# Pairing a minibinder with a strand of gluconolactonase

An exposed β-strand poses two chemical problems at once. Its backbone needs hydrogen-bond partners in the proper register, while its side chains, some oily and some charged, need compatible neighbours. Here the target is gluconolactonase from Enterobacteriaceae, possibly only part of the full protein, and the binder is a 63-residue minibinder with a helix and three strands.

Target sequence: MGICHAEPRVLFEYTGHLPECPTWSEAESALYWADILEGEIHRYHLPTGEHTVLSFHEEVGCFALREGGGFIVAMRTGIWLADKHGLLQRKVCDNPSNPQLARFNDGGTDHFGRFYAGTFWAPGDYNGALLMRIDNDLDAGGYPV

Starting binder: RRRLTADERYFIEAAIRKAAAEDDPDWSEDVTVKIFTSGGRVFVMVRLPDGRAKFYEFELEEE

Structure prediction before any mutation:
């Protein structure tokens, strides 16, 4: 038998604009999520209830936590590295799609630590979605997959 | 480390949708459910189109 019993427990309630990309840091005991349309990454330290907000001043489609601290962040202008305080360190690559028409969303890392992010075409006539892969040691470009 | 099976994800989503709707009818059919796991723990975010969200931890018991 798989699951026999399950009891959900509410941890936290949030009100924003478009919360997405939730993740858990076991090392920090913290929940993270993006508010895409506010251009923010949020951190909630579960043991204390401390809530920190990092503003990126442009839409954040998705992100992943970097080993050693900080973020890899997919924004309309491209994929960026940021430090743990949200300061952008460098652009890894441009957004391969038109940033007026597409943004990144639904990203994550694989078991090799490679960051993936797809583009979403918001205006309707959908053509040209791409999957971007960023290796953990190197700059990488996007691939039409 | 351990991936959830498709059946486990279905069960968790159904249980969360029921729990959210029982707390407040506004949390009924138009919710987005995101399941995310780390270190053997299971978390869920439930989101409404108006930007309200709830985060849950989900304890699974197997026997």
């Amino acid at each position: 038998m798989g699951i026999c019993h399950a009891e959900p427990r509410v941890l936290f309630e949030y009100t924003g604009h478009l919360p997405e990309c939730p993740t858990w840091s076991e090392a920090e005991s913290a929940l993270y999520w993006a508010d895409i349309l506010e251009g923010e990454i949020h951190r909630y330290h579960l043991p204390t209830g401390e809530h920190t907000v990092l503003s990126f001043h442009e839409e954040v489609g998705c992100f992943a936590l970097r080993e050693g601290g900080g973020f890899i962040v997919a924004m309309r202008t491209g994929i960026w590295l940021a430090d743990k305080h949200g300061l952008l360190q460098r652009k890894v690559c441009d957004n391969p799609s038109n940033p007026q028409l597409a943004r990144f969303n639904d990203g994550g890392t694989d078991h090799f630590g490679r960051f993936y992010a797809g583009t979403f075409w918001a205006p309707g006539d959908y053509n040209g979605a791409l999957l971007m892969r960023i290796d953990n040691d190197l700059d990488a470009g996007g691939y039409p997959v | 480390r351990r991936r959830l099976t498709a059946d486990e994800r279905y069960f968790i989503e159904a249980a969360i949708r029921k729990a959210a709707a029982e707390d407040d009818p506004d949390w009924s059919e138009d919710v987005t459910v995101k399941i995310f796991t780390s270190g053997g723990r299971v978390f869920v975010m439930v989101r409404l189109p108006d930007g309200r969200a709830k985060f849950y931890e989900f304890e699974l018991e197997e026997e």

All structures and outcomes here are computed predictions, unconfirmed by experiment.

The binder's third strand initially pairs with the target between target C4 and G16. Its other strands meet the region around target P19 to W24, and its helix lies near target I3 and P8. Each step makes replacements in the parent, the best design so far, and they carry forward only if the variant becomes the new parent. Target residues are always marked as such; all others belong to the binder.

## Step 1: E61T/E63Q

Near the binder's C-terminus, E61 pairs its backbone with target C4 and H5, while E63 only grazes target C4. The variant comes out level with the parent in the prediction and is set aside. Q63 gains hydrogen bonds to target G2 and H5, but T61 loses its pairing, so gain and loss may cancel.

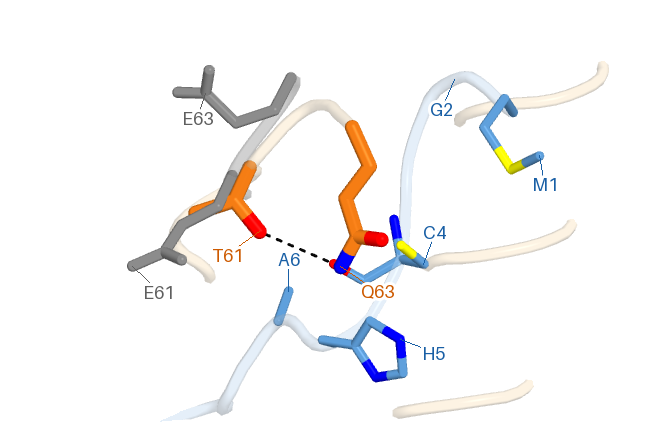
E61T/E63Q near target G2, C4 and H5, with old side chains gray, new ones orange and target residues blue. Throughout, dashed lines are the polar contacts of just the one model drawn; the discussion ignores those that don't recur across predictions.

## Step 2: K54L/Y56F/E59L

On the third strand, K54 rests against target E13, Y56 covers target P8, R9 and V10, and E59 skims target H5 to E7. This combination underperforms in silico. L59 adds a backbone bond to target E7, but F56 keeps only target V10. Reduced coverage by the ring, or removal of a positive charge beside target E13, could be responsible.

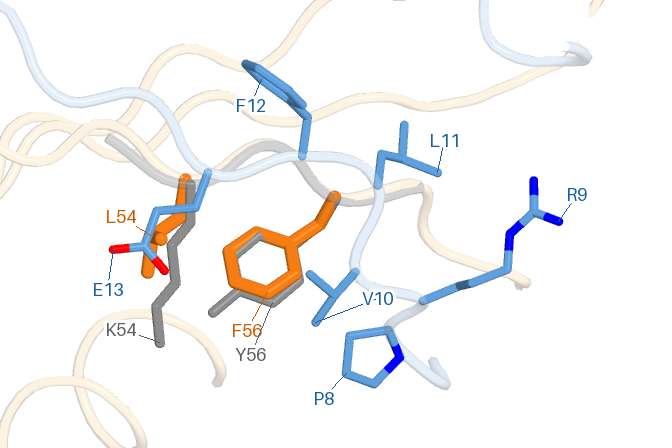
Y56F and K54L along target P8 to E13.

## Step 3: F55M/E59Q

F55 pairs its backbone with target L11 and F12 and sets its ring among target F12, L31 and W33; E59 is peripheral. Together the replacements are predicted to impair binding. M55 retains the backbone bonds but loses target L31 and W33, suggesting that a flexible thioether fills this hydrophobic patch less well than a ring.

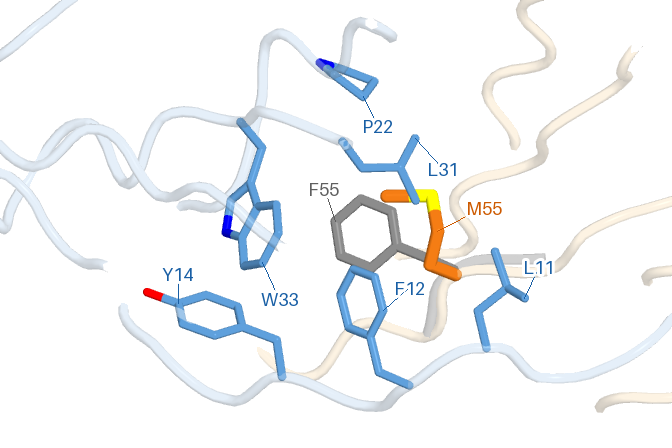
F55M among target L11, F12, L31 and W33.

## Step 4: F36V/E57D/E63Q

First-strand F36 touches target P22, T23, W24 and L31. Third-strand E57 forms a salt bridge with target R9, and E63 brushes target C4. Predicted binding is essentially unchanged, so the parent stays. V36 still reaches target P22 to W24, D57 preserves the bridge, and Q63 settles against target C4. The shorter side chains apparently do much the same work.

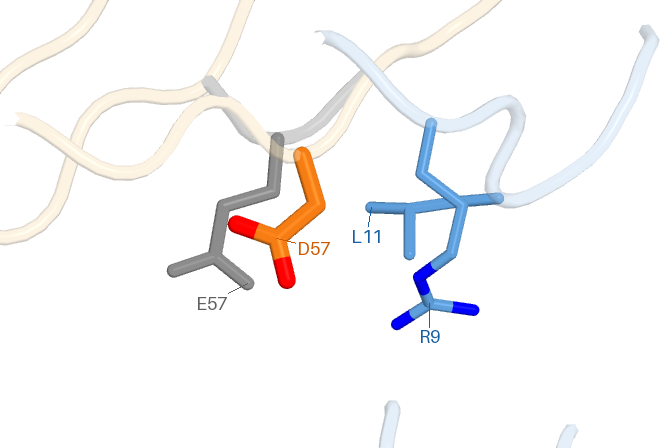
E57D beside target R9 and L11.

## Step 5: F11E/F58I/E62D

F11 on the helix contacts target I3. On the third strand, F58 lies against target A6 and P8, and E62 hardly reaches target G2. The variant outperforms the parent in silico and takes its place.

E11 still touches target I3, I58 meets target H5 and P8, and D62 has no lasting contact. Helix residue A19 now also reaches target P8. The β-branched isoleucine may suit the strand and leave room for the helix, though no replacement is tested alone.

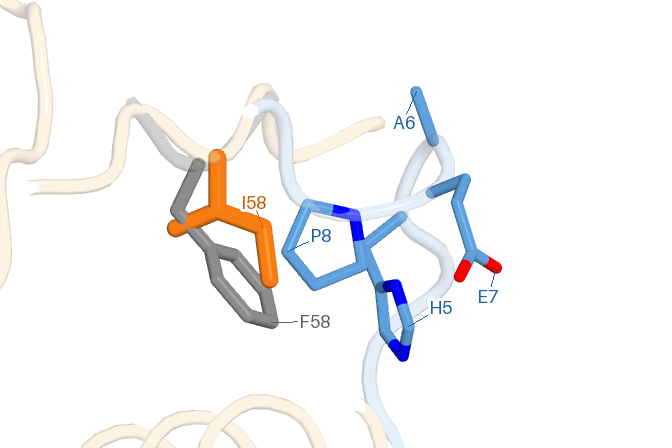
F58I beside target H5, A6 and P8.

## Step 6: E8Q/F43P/R52L

Helix residue E8 touches target I3, second-strand F43 contacts target L11 and W24, and third-strand R52 leans on target T15. The result falls far behind in the prediction. Q8 keeps its contact, but P43 loses target L11 and L52 scarcely reaches the target. Proline is the likeliest cause, since it lacks a backbone NH and tends to distort sheets.

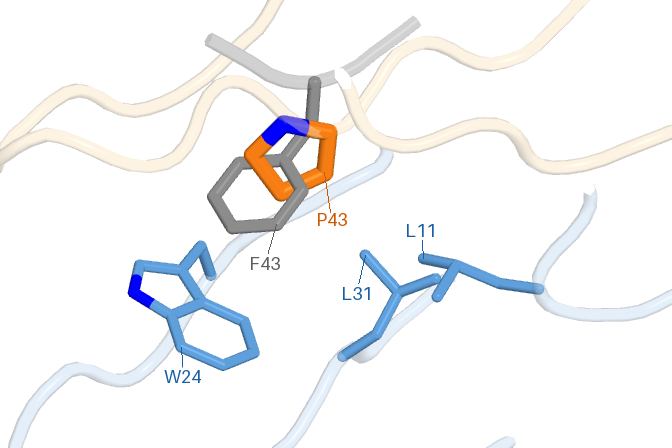
F43P near target L11, W24 and L31.

## Step 7: I12E/I16L

These helix isoleucines meet target I3 and P8, respectively. The variant is expected to be a much weaker binder. E12 remains against target I3, but L16 only grazes target P8, and the contacts of E11 and A19 disappear. Adding a charge and changing a side chain's shape may unsettle this hydrophobic face of the helix.

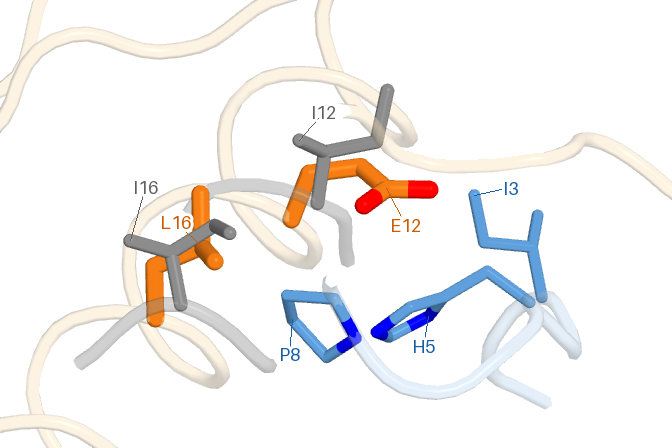
I12E/I16L near target I3, H5 and P8.

## Step 8: S38I/F55I

S38 on the first strand touches target W24, while F55 occupies the patch formed by target F12, L31 and W33. In silico, the pair underperforms by a wide margin. The complex cannot be modelled reliably, so no new contacts can be described. Crowding at position 38 and loss of the ring at 55 are only possibilities.

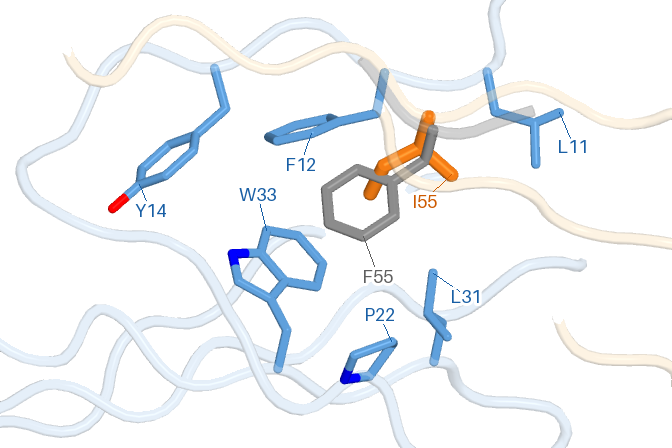
F55I with target F12, L31 and W33.

## Step 9: E11L/A53F/L60Y

E11 contacts target I3. On the third strand, A53 pairs with target Y14 and touches target P19, while L60 skims target I3 to H5. This design comes out behind in the prediction. Yet L11 reaches target C4 to A6, F53 adds packing against target Y14, and Y60 meets target I3. Although R47 loses its packing against target E20, the contacts offer no clear explanation.

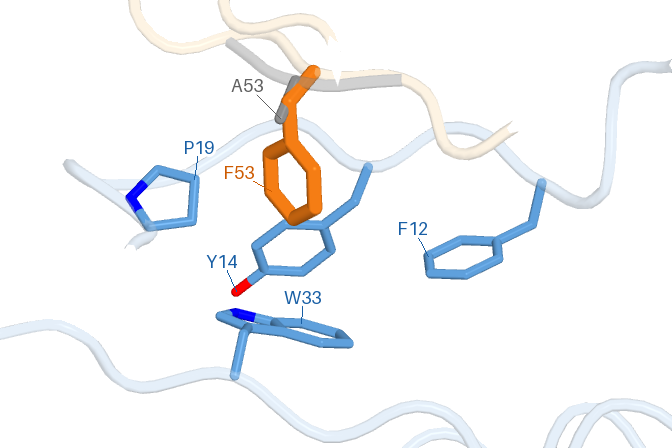
A53F near target Y14 and P19.

## Step 10: E11Q/R41M

E11 sits against target I3, and second-strand R41 against target W24. A weaker binder is expected from these replacements. Q11 keeps its contact, whereas M41 has no stable partner on the target. Losing the arginine beside the tryptophan ring may matter, although two charges are removed together.

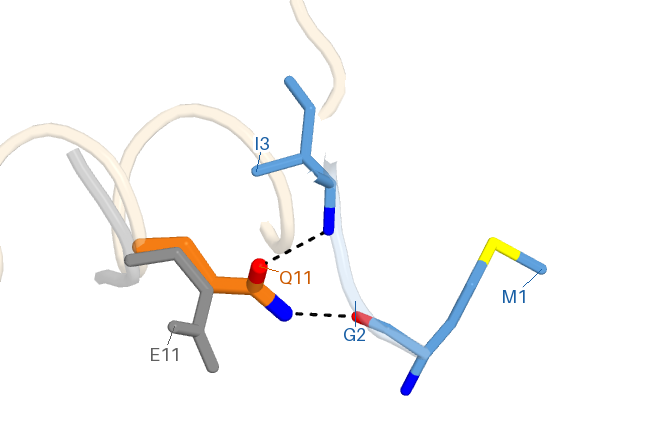
E11Q near target M1, G2 and I3.

## Step 11: L60I/E61T

L60 lightly contacts target I3 to H5, and E61 both pairs with and rests against target C4. The prediction shows no appreciable change, and the parent is retained. I60 fits against target I3 and H5, while T61 keeps only the backbone bond, possibly an even trade.

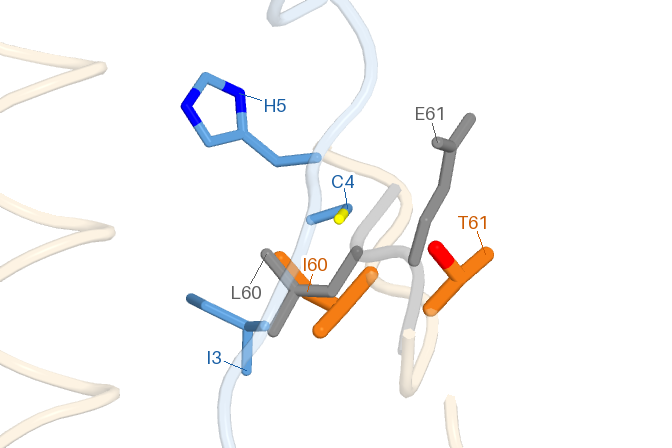
L60I/E61T beside target I3, C4 and H5.

## Step 12: G51M/E57Q/E61T

These third-strand residues make backbone bonds to target G16, R9 and C4, respectively, and E57 adds its salt bridge. The set is predicted to impair binding. M51 gains target H17, T61 pairs with target H5, and the helix contacts shift toward target C4 and A6. Q57 still hydrogen-bonds to target R9 but cannot balance its charge. That loss, or the loss of glycine's backbone freedom, may be the cost.

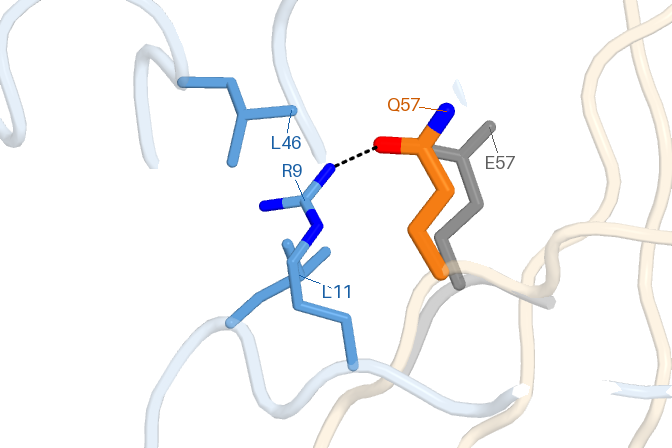
E57Q near target R9, L11 and L46.

## Step 13: A20G/E61T

Helix residue A20 has no persistent contact with the target, and E61 pairs with target C4. The variant comes out ahead in the prediction and becomes the parent.

G20 also stays off the target, while T61 pairs with target H5. E8 and E11 move from target I3 to C4, and A15 gains target A6. Step 12 shows the same shift, so it does not guarantee a gain. E61T also appears in two level variants, which suggests that any benefit depends on context or that G20 contributes indirectly.

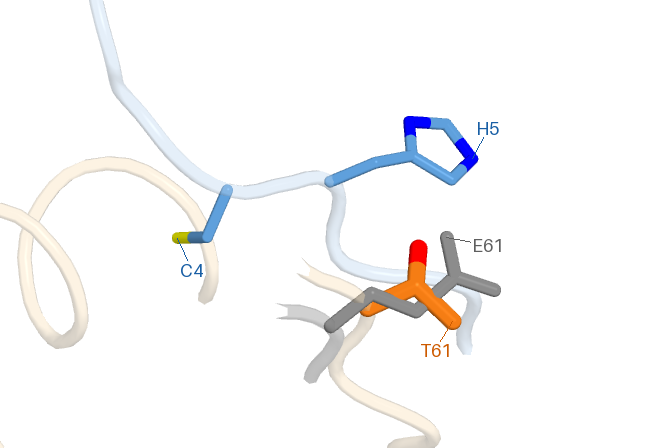
E61T beside target C4 and H5.

## Step 14: E13R/A14R/E63N

The binder's E13 and A14 lie on the helix without steadily touching the target, and E63 now pairs with target I3. This variant matches the parent in silico and is not kept. Neither arginine engages the target, and N63 preserves the backbone bond, which probably explains the tolerance.

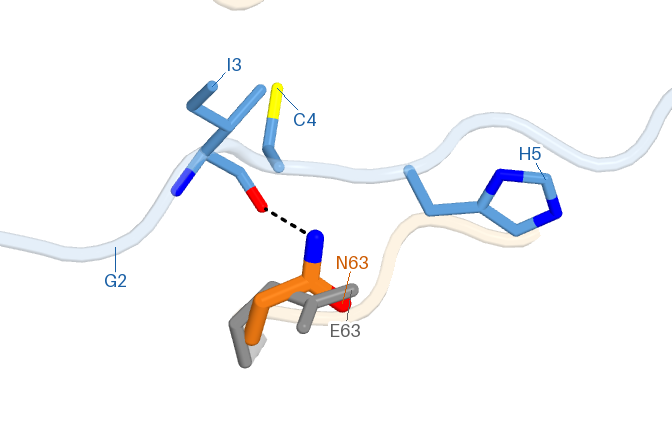
E63N near target G2, I3 and C4.

## Step 15: R47N/F55L

Second-strand R47 lies along target L18 to E20, hydrogen-bonding to the backbone of target P19 and forming a salt bridge with target E20. F55 contacts target F12 and W33. The pair is predicted to impair binding severely.

N47 retains only the hydrogen bond, whereas L55 still reaches target F12, L31 and W33. This points toward the lost arginine, but every variant that replaces F55 fares worse, so the ring may matter too.

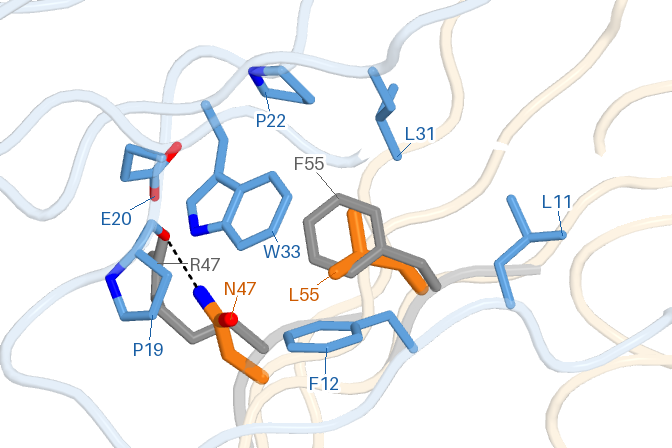
R47N/F55L near target F12, P19, E20 and W33.

## Step 16: E8D/I12L/D62N

E8 rests on target C4, I12 grazes target A6, and D62 brushes target I3 and C4. The design underperforms heavily in silico. D8 switches to target I3, while L12 and N62 remain marginal. E11 loses target C4, and A15 loses target A6 and P8. As in step 7, a change that includes I12 seems to disturb how the helix sits.

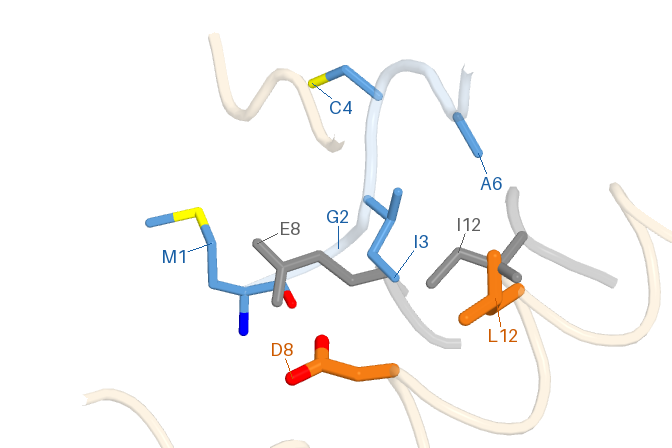
E8D and I12L near target I3, C4 and A6.

## The resulting design: F11E/A20G/F58I/E61T/E62D

The best design overall comes from step 13 and includes the replacements of step 5. It is expected to be a stronger binder than the starting design, and its interface is modelled with confidence.

Final sequence: RRRLTADERYEIEAAIRKAGAEDDPDWSEDVTVKIFTSGGRVFVMVRLPDGRAKFYEIELTDE

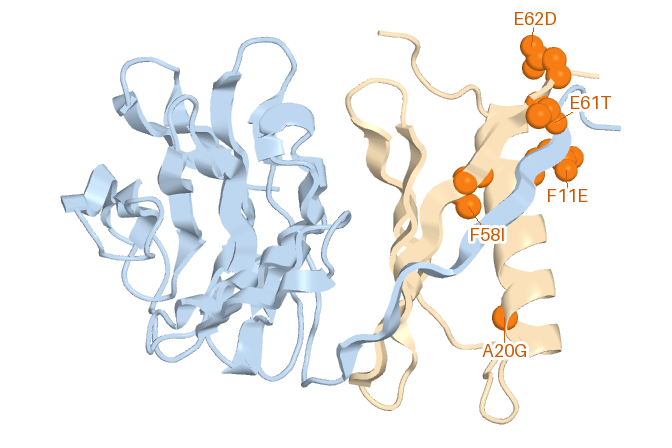
The final complex, with the target pale blue, the binder pale orange and side chains that differ from the start as orange spheres.

## What this target wants

The predictions favor a long partner strand, here binder positions 51 to 61, with backbone bonds running from target G16 to H5. Beside it they favor a hydrophobic sheet face: an aromatic ring at 55 for target F12 and W33, and nonpolar residues at 36, 43 and 45 for target L11, P19, P22 and W24. Valine is tolerated at 36.

Around this face, the preferred designs keep arginine at 47 for target E20, arginine at 41 against target W24, lysine at 54 near target E13, and an acid at 57 for target R9. The best also has β-branched residues at 58 and 61 and retains I12 and I16 on the helix, while position 63 accepts several polar side chains.

The predictions argue against proline within the sheet, removing paired charges, disturbing the helix's hydrophobic face, and assuming that bulkier side chains help because they touch more. Since every step changes several residues, each preference for a single position remains an inference.